# Reshaping an antibody Fv against a Post-SET domain-containing protein

The starting design is an antibody Fv that sits against a helical face and neighbouring loops of a Post-SET domain-containing protein from Actinomycetota. Every structure and binding outcome here comes from computation, not experiment.

Target: MNREERIGMNEAVFRDVNERIQDVASAFDLTKEPLDLICECGDASCVERISLTRDEYERVRAESHLFAVASGHVAPDVEEVVETRSGYDVVRKFKGAPAEIAQKTDPRSGS

Starting design: VH: QVQLQQSGPELEKPGASVKISCKASGYTFLISWMNWVKQSHGKSLEWIGLIYPYNGTTSYNQKFRGKATLTVDKSSSTAYMDLLSLTSEDSAVYFCARLEASRDYFDYWGSGTPVTVSS VL: DIELTQSPAIMSASPGEKVTMTCSASSSVNYVHWYQQKSGTSPKRWIYDTSNLASGVPGRFSGSGSGNSYSLTISSVEAEDDATYYCQQSSSSVFTFGSGTKVEIK

This is the structural model for those sequences.
């Protein structure tokens, strides 16, 4: 397993956590406020939080290859910034192993 | 305060198996790749393989396929390595080591577990 | 597998001397990492990504190189530098280590 695959596995875990945060917010009818999410950069030591509206979050989840990271947390060897927002960036995984891991681990596409 | 506590020395006979442990603390165990490294006679270091504790995904150095099996217990934050069908060539000190994800180096190491296989 | 050859295997130095050790790769690698190991202890992170000192590593240490050839330099050795130094590569899916350079301080 190479470095790109290992980074992808970490980012997928952080995406799973944010999906659960969104599910809880929906279950308690708290989705009118921006979601208080975690940075999806995949760095095990990252403690950054990001704030997305429901609509912003759903746009990121609409594509398996998109992730939301704290500003400047892009990993430029595996992904590119496609949108810059206040407090977070939207990144897209490069084609190849990064994109394949992101797609294989996407909870919305396989379930 | 990252700590990797390994189980104590093992003395075994050829053909036996041994299971050594590495208990992690001070960091997020589930999302950090745990590695195992063999050091023979206080010199050469050989990477055995790694495991992702979140889902148990493993990758092995081909030299150690069939010799080593890596597992984790998520509830106790403990990684294990089983060494099978021991020979005298398996006598070494075995380290667990955490992989630093962004640079792929081993940033924290366990204390080492000596394994001696006597004929 | 990418083989790493370290040279010299053993060296002696007096306090204040400059020492340089090398790590040669059998195939080009993107970077190497270095570990310090004192007798009877575990390896410690020392230099990562060729030239970055790990936290707590004294400024007298430096790393350099590219491609197939890398080095670790101690500008003015001290008694506490008595150890074995290992290089490591992670450019392939199989991580490999050099055979080590033992530095003995008189």
């Amino acid at each position: 397993m190479n470095r790109e695959e290992r980074i992808g596995m970490n980012e997928a875990v952080f995406r799973d956590v944010n999906e659960r945060i969104q599910d809880v917010a929906s279950a308690f009818d708290l989705t009118k406020e921006p979601l208080d999410l975690i940075c999806e950069c995949g760095d095990a030591s990252c403690v950054e939080r990001i704030s997305l509206t429901r609509d912003e979050y759903e746009r990121v989840r609409a594509e398996s290859h998109l992730f939301a990271v704290a500003s400047g947390h892009v990993a430029p060897d595996v992904e590119e910034v496609v949108e810059t927002r206040s407090g977070y960036d939207v990144v897209r995984k490069f084609k190849g192993a990064p994109a394949e891991i992101a797609q294989k681990t996407d909870p919305r596409s396989g379930s | 305060q990252v700590q990797l506590q390994q189980s104590g020395p093992e003395l075994e006979k050829p053909g036996a198996s041994v299971k050594i442990s590495c208990k992690a603390s001070g960091y997020t165990f589930l999302i950090s790749w745990m590695n195992w490294v063999k050091q023979s006679h206080g010199k050469s270091l050989e990477w055995i393989g790694l495991i992702y504790p979140y889902n148990g995904t493993t990758s092995y150095n081909q030299k150690f396929r069939g010799k080593a099996t890596l597992t984790v217990d998520k509830s106790s934050s403990t990684a294990y390595m089983d060494l099978l069908s021991l020979t005298s060539e398996d006598s070494a000190v075995y380290f667990c080591a955490r992989l630093e994800a962004s640079r792929d180096y081993f940033d924290y190491w366990g204390s080492g577990t000596p394994v001696t296989v006597s004929s | 597998d990418i083989e790493l050859t370290q040279s010299p295997a053993i060296m002696s130095a007096s306090p204040g001397e400059k020492v340089t050790m090398t790590c040669s790769a059998s195939s080009s690698v993107n970077y190497v990492h270095w570990y310090q190991q004192k007798s009877g202890t575990s390896p410690k992170r020392w230099i990562y990504d060729t030239s970055n000192l790990a936290s707590g590593v004294p400024g007298r240490f430096s790393g350099s190189g590219s491609g197939n050839s890398y080095s670790l330099t101690i500008s003015s050795v001290e008694a506490e530098d008595d150890a074995t130094y290992y290089c490591q590569q992670s450019s392939s899916s199989v991580f490999t280590f050099g055979s080590g350079t033992k530095v003995e301080i008189k």

Numbering runs sequentially along each chain, without an antibody scheme. The heavy chain makes most of the contacts. Heavy I31, W33, Y52 and Y54 cover target M1, R6, M9, N10, V13, F14 and A44, while heavy CDR3 meets target R3 and R6. The light chain contributes F95, against target R6. Each variant is compared with the incumbent, the best design so far.

## 1. Heavy 101 and 104, light 95

This variant combines heavy A101->D, heavy D104->P and light F95->G. The alanine grazes target R3 and N10, the aspartate forms salt bridges with R3 and R6, and the phenylalanine rests against R6.

Following these replacements, predicted binding is far worse, and the starting design stays. No reliable pose emerges, but stripping partners from the target's arginines is a plausible cause.

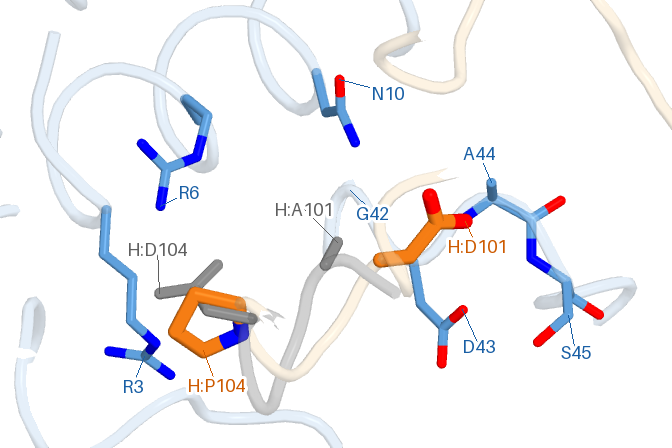
Heavy A101->D and D104->P, laid onto the earlier pose near target R3, R6, N10 and D43, with old side chains gray, new ones orange and target residues blue. Only one of the repeated predictions is pictured each time, with dashes for its possible hydrogen bonds; the text goes by what most predictions agree on, which may be fewer bonds.

## 2. Heavy 32 and 55

Heavy S32->Y and N55->D replace residues that only brush target A44 and M9, respectively.

Predicted binding moves upward, and both replacements carry forward. Heavy Y32 lies against target A44 and hydrogen-bonds to the S45 backbone, while heavy D55 remains peripheral. The tyrosine's reach may help, though the replacements are not tested separately.

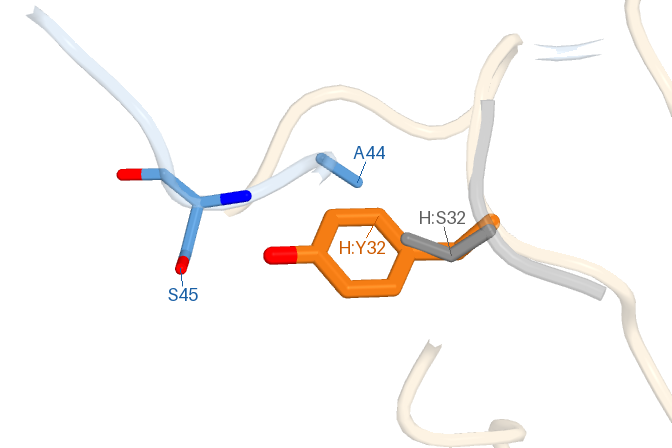
Heavy S32->Y beside target A44 and S45.

## 3. Heavy 102

Heavy S102->Y enlarges a residue whose backbone hydrogen-bonds to target R3.

This variant is predicted to bind more strongly and becomes the incumbent. The backbone bond survives, and the ring reaches target I7 and A75, probably burying nonpolar surface that serine leaves exposed.

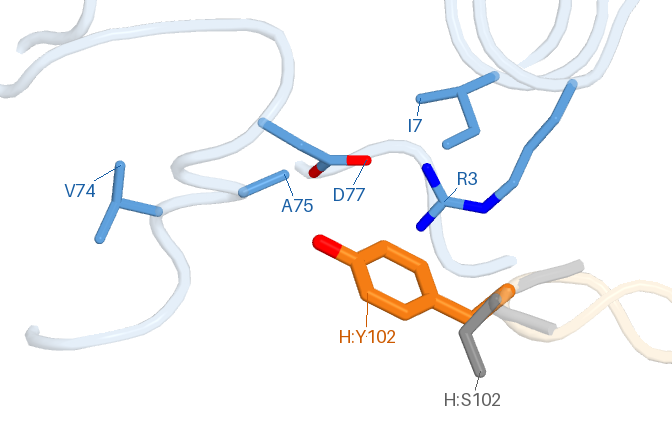
Heavy S102->Y with target R3, I7, V74, A75 and D77.

## 4. Heavy 57 and 59

Heavy T57->K and S59->G alter the rim, where both old residues skim target M1 and the threonine also skims M9.

The variant's affinity is estimated to be lower than the incumbent's, so it is dropped. The lysine leans on target M1 and heavy Y52 gains a bond to the target N10 backbone, but the glycine makes no lasting contact. Extra flexibility, or positive charge near the target's amino terminus, could be the cost.

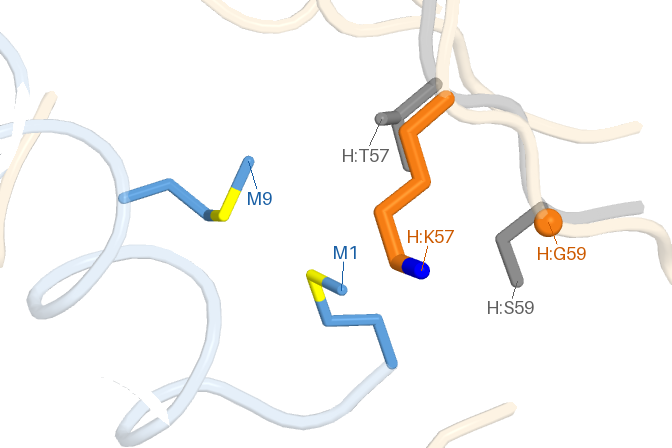
Heavy T57->K and S59->G near target M1 and M9.

## 5. Heavy 32 and 99

Heavy Y32->S removes the ring contacting target A44 and S45, and heavy L99->Q puts an amide where leucine meets target R6.

With these replacements, the target is expected to be bound far worse, and the incumbent stands. There is no dependable pose to inspect. The starting design tolerates serine here, so the glutamine may contribute, but its share is unknown.

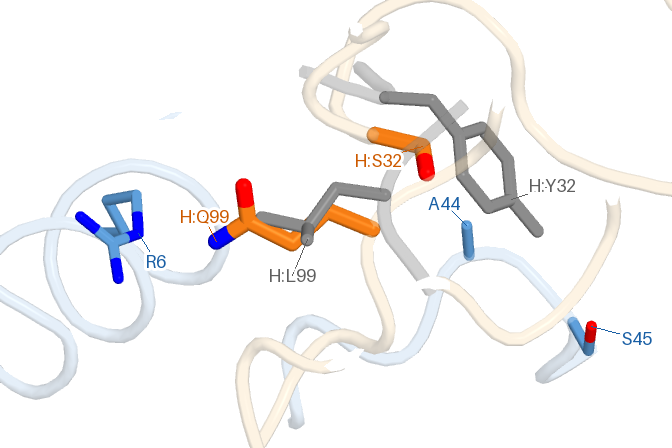
Heavy Y32->S and L99->Q with target R6, A44 and S45.

## 6. Heavy 32 and 52

Heavy Y32->V comes with heavy Y52->G. The first tyrosine contacts target A44 and S45; the second spans M9, N10 and V13, hydrogen-bonding to N10 and the M9 backbone.

Predicted binding falls steeply, and neither replacement is kept. The variant cannot be placed with confidence. Removing both rings presumably leaves too little surface to seat the target.

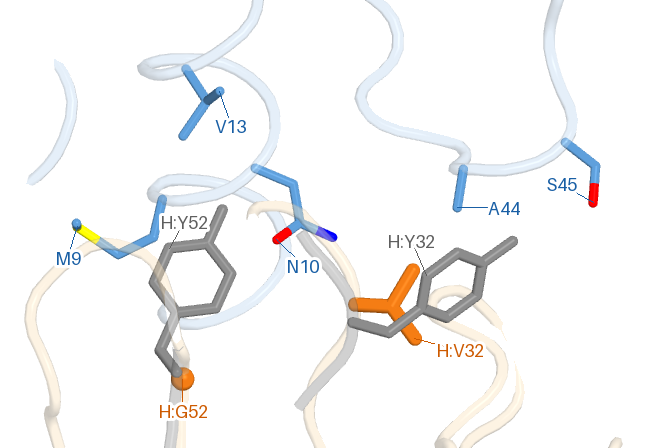
Heavy Y52->G and Y32->V with target M9, N10, V13, A44 and S45.

## 7. Heavy 57 and 59

Heavy T57->Y and S59->D replace the pair lying loosely by target M1, the threonine also near M9.

This design is modelled to bind more strongly and takes over as incumbent. The tyrosine rests on target M1 and the aspartate hydrogen-bonds to its backbone, although heavy Y32 loses its bond to target S45. An acid plausibly suits the amino terminus, but the gain belongs to the pair.

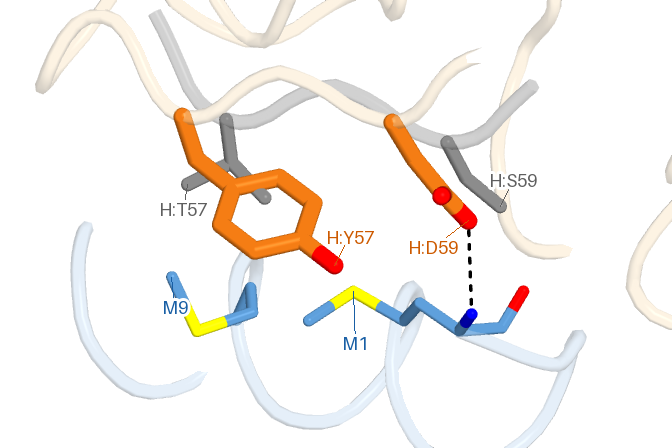
Heavy T57->Y and S59->D near target M1 and M9.

## 8. Heavy 102

Heavy Y102->W enlarges the ring now lying against target I7, D43 and A75.

Estimated affinity is lower than the incumbent's, so tyrosine stays. Tryptophan adds target C41 and G42, but heavy E100 loses its packing and hydrogen bond with target A44, and heavy Y52 its packing against target N10. The bulkier ring seems to gain contacts at the expense of the fit elsewhere.

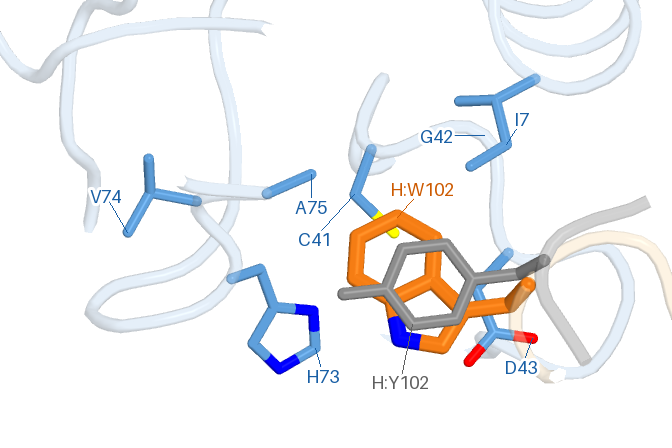
Heavy Y102->W among target I7, C41, G42, D43 and A75.

## 9. Heavy 57, 99 and 102

Heavy Y57->A, L99->D and Y102->W arrive together. Beforehand, the first tyrosine covers target M1, the leucine grazes R6, and the second tyrosine meets I7, D43 and A75.

Following these replacements, the target is predicted to be bound about as well as by the incumbent, which stays. The aspartate forms a salt bridge with target R6, and the tryptophan spreads to H73 and V74 and bonds to the C41 backbone. However, the alanine lets go of target M1, heavy I31 of target V13, and light F95 of target R6. Gains and losses apparently cancel.

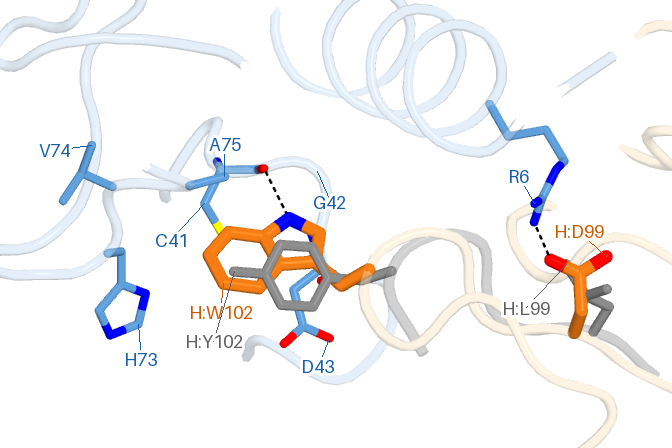
Heavy Y102->W and L99->D with target R6, C41, D43, H73 and V74.

## 10. Heavy 57, 99 and 103

This variant carries heavy Y57->T, L99->N and R103->L. The tyrosine covers target M1, the leucine brushes R6, and the arginine forms a salt bridge with D43.

Predicted binding rises, and all three carry forward. The threonine and asparagine make only marginal contact, but the backbones of heavy L103 and A101 now hydrogen-bond to target R6. Heavy A101 also settles against target N10, and heavy D59 against target M1. Better seating of heavy CDR3 may outweigh losing the salt bridge and some contact with target V13 and D16; no single replacement can be credited.

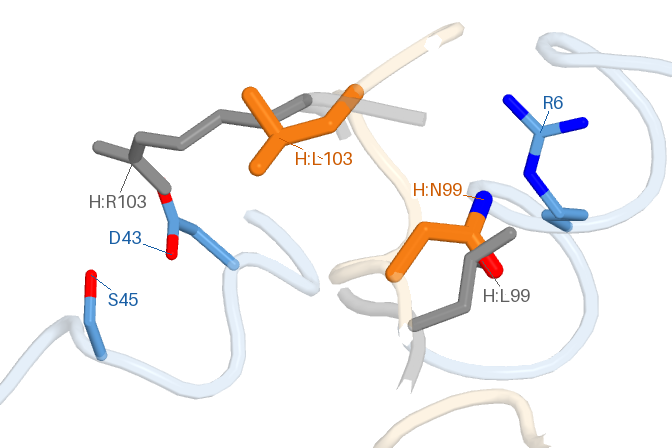
Heavy R103->L and L99->N with target R6, D43 and S45.

## 11. Heavy 52

Heavy Y52->N shortens the residue that lies across target M9, N10 and V13 and hydrogen-bonds to N10.

This variant is computed to bind far more weakly than the incumbent and is discarded. Asparagine merely grazes target M9, and a regained bond from heavy Y54 to target D16 does not compensate. A small amide apparently cannot match the ring's coverage or the hydroxyl's reach.

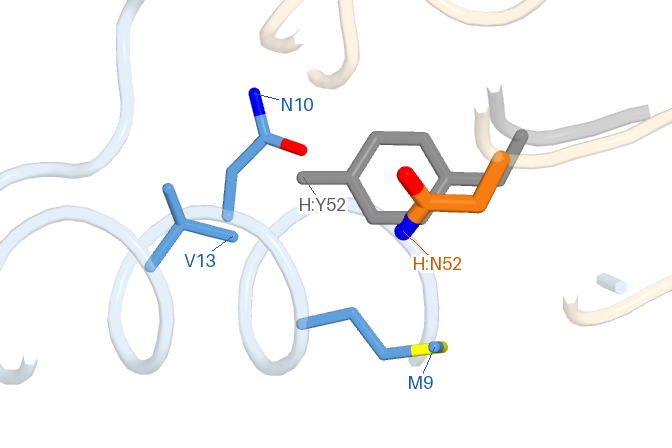
Heavy Y52->N beside target M9, N10 and V13.

## 12. Heavy 31 and 101

Heavy I31->H changes a residue against target F14 and A44. Heavy A101->I enlarges one tucked against target R6, I7 and N10.

Affinity is estimated to be far below that of the incumbent, which remains. Histidine keeps the old contacts, whereas heavy I101 loses the backbone bond to target R6, and heavy D59 its packing against target M1. A branched side chain may push the loop backbone away, though a cost from histidine cannot be excluded.

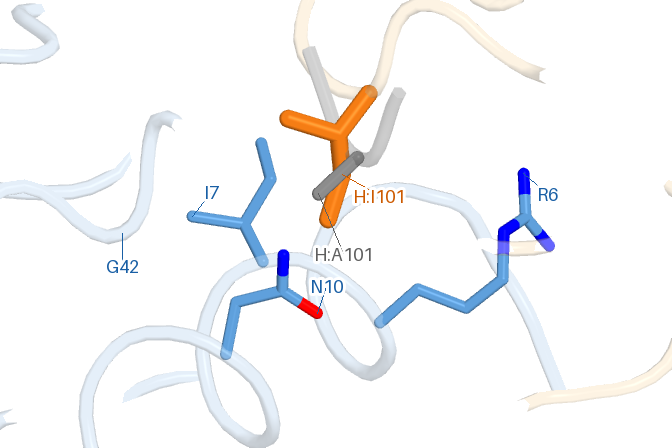
Heavy A101->I with target R6, I7, N10 and G42.

## 13. Heavy 52 and 101

Heavy Y52->W and A101->V replace the tyrosine bonded to target N10 and the alanine whose backbone bonds to target R6.

With both in place, predicted binding is far worse, and the incumbent holds. The new residues cover the same target positions but lose those hydrogen bonds, and heavy I31 loses its backbone bond to target N10. Whichever replacement matters more, bulk seems a poor substitute for this polar geometry.

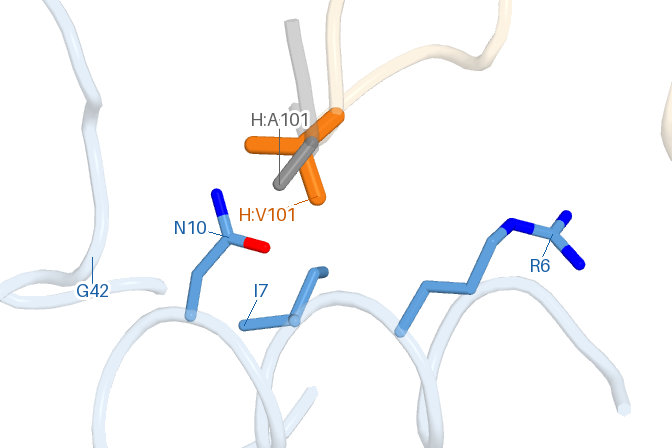
Heavy A101->V with target R6, I7, N10 and G42.

## 14. Heavy 54 and 104

Heavy Y54->N removes a ring resting on target V13, and heavy D104->N neutralises a salt-bridge partner of target R6.

Computed binding drops sharply, and neither is retained. Heavy N54 still touches target V13, while heavy N104 turns to hydrogen-bond with target R3. Heavy D59 picks up a salt bridge to target R6 but loses its packing against M1. The missing charge, the smaller side chain, or both could be responsible.

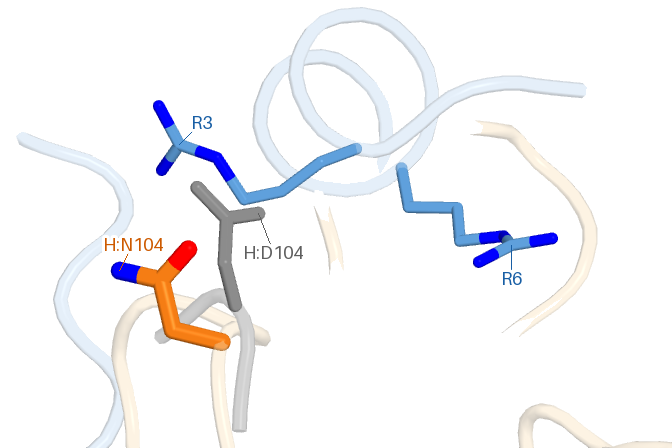
Heavy D104->N beside target R3 and R6.

## 15. Heavy 31

Heavy I31->F replaces the residue that contacts target F14 and A44 and bonds to N10 through its own backbone.

This variant is predicted to bind about as strongly as the incumbent, so isoleucine stays. Phenylalanine preserves those contacts and adds target V13, and heavy Y54 bonds to target D16. The contacts do not explain why no gain follows.

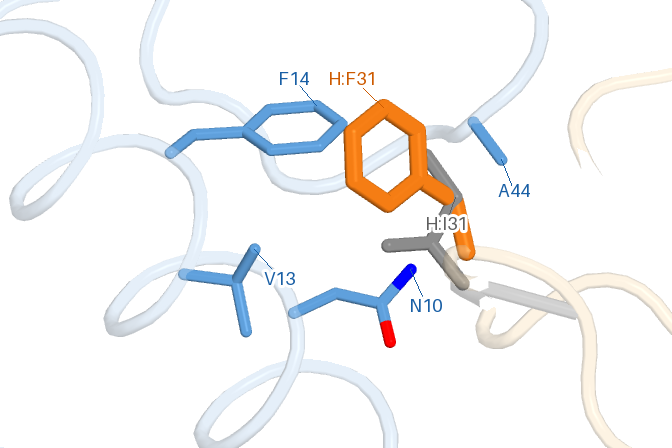
Heavy I31->F with target N10, V13, F14 and A44.

## What this target wants

The best design is variant 10, predicted to bind far better than the start. It carries heavy S32->Y, N55->D, S59->D, L99->N, S102->Y and R103->L, with heavy T57 restored.

Final design: VH: QVQLQQSGPELEKPGASVKISCKASGYTFLIYWMNWVKQSHGKSLEWIGLIYPYDGTTDYNQKFRGKATLTVDKSSSTAYMDLLSLTSEDSAVYFCARNEAYLDYFDYWGSGTPVTVSS VL: DIELTQSPAIMSASPGEKVTMTCSASSSVNYVHWYQQKSGTSPKRWIYDTSNLASGVPGRFSGSGSGNSYSLTISSVEAEDDATYYCQQSSSSVFTFGSGTKVEIK

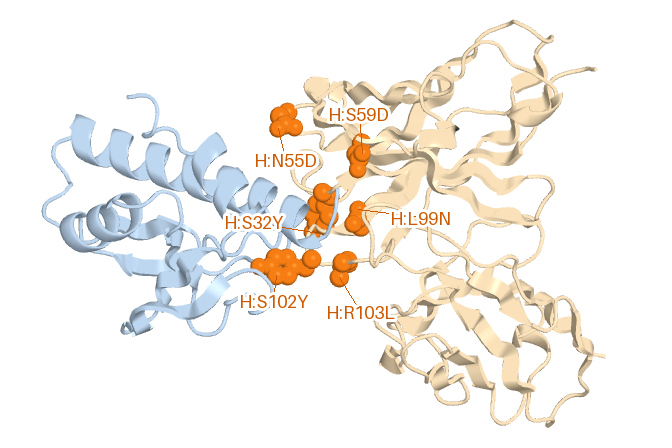
The whole final complex, target pale blue and binder pale orange, with side chains that differ from the start as orange spheres.

The predictions favor a heavy CDR3 fitted closely around target R6, with an acid at heavy 104, a small residue at heavy 101, and backbone hydrogen bonds from heavy 101 and 103. They favor tyrosine at heavy 52, covering target M9 and V13 while bonding to N10, and at heavy 102, reaching target I7 and the adjacent loops. These tyrosines have the cleanest support, coming from single replacements.

Around that core, the favored design has isoleucine or phenylalanine at heavy 31, tyrosine at heavy 32 and 54, and aspartate at heavy 59 by target M1. Heavy W33 spans target M1, R6 and M9, though it is never varied.

The predictions argue against shrinking heavy 52 and show no advantage for tryptophan at heavy 102. Combined replacements also caution against branched residues at heavy 101, removing the charge at heavy 104, and pairing heavy K57 with G59. Extra contact tends not to pay when the hydrogen bonds to target R6 and N10 are lost.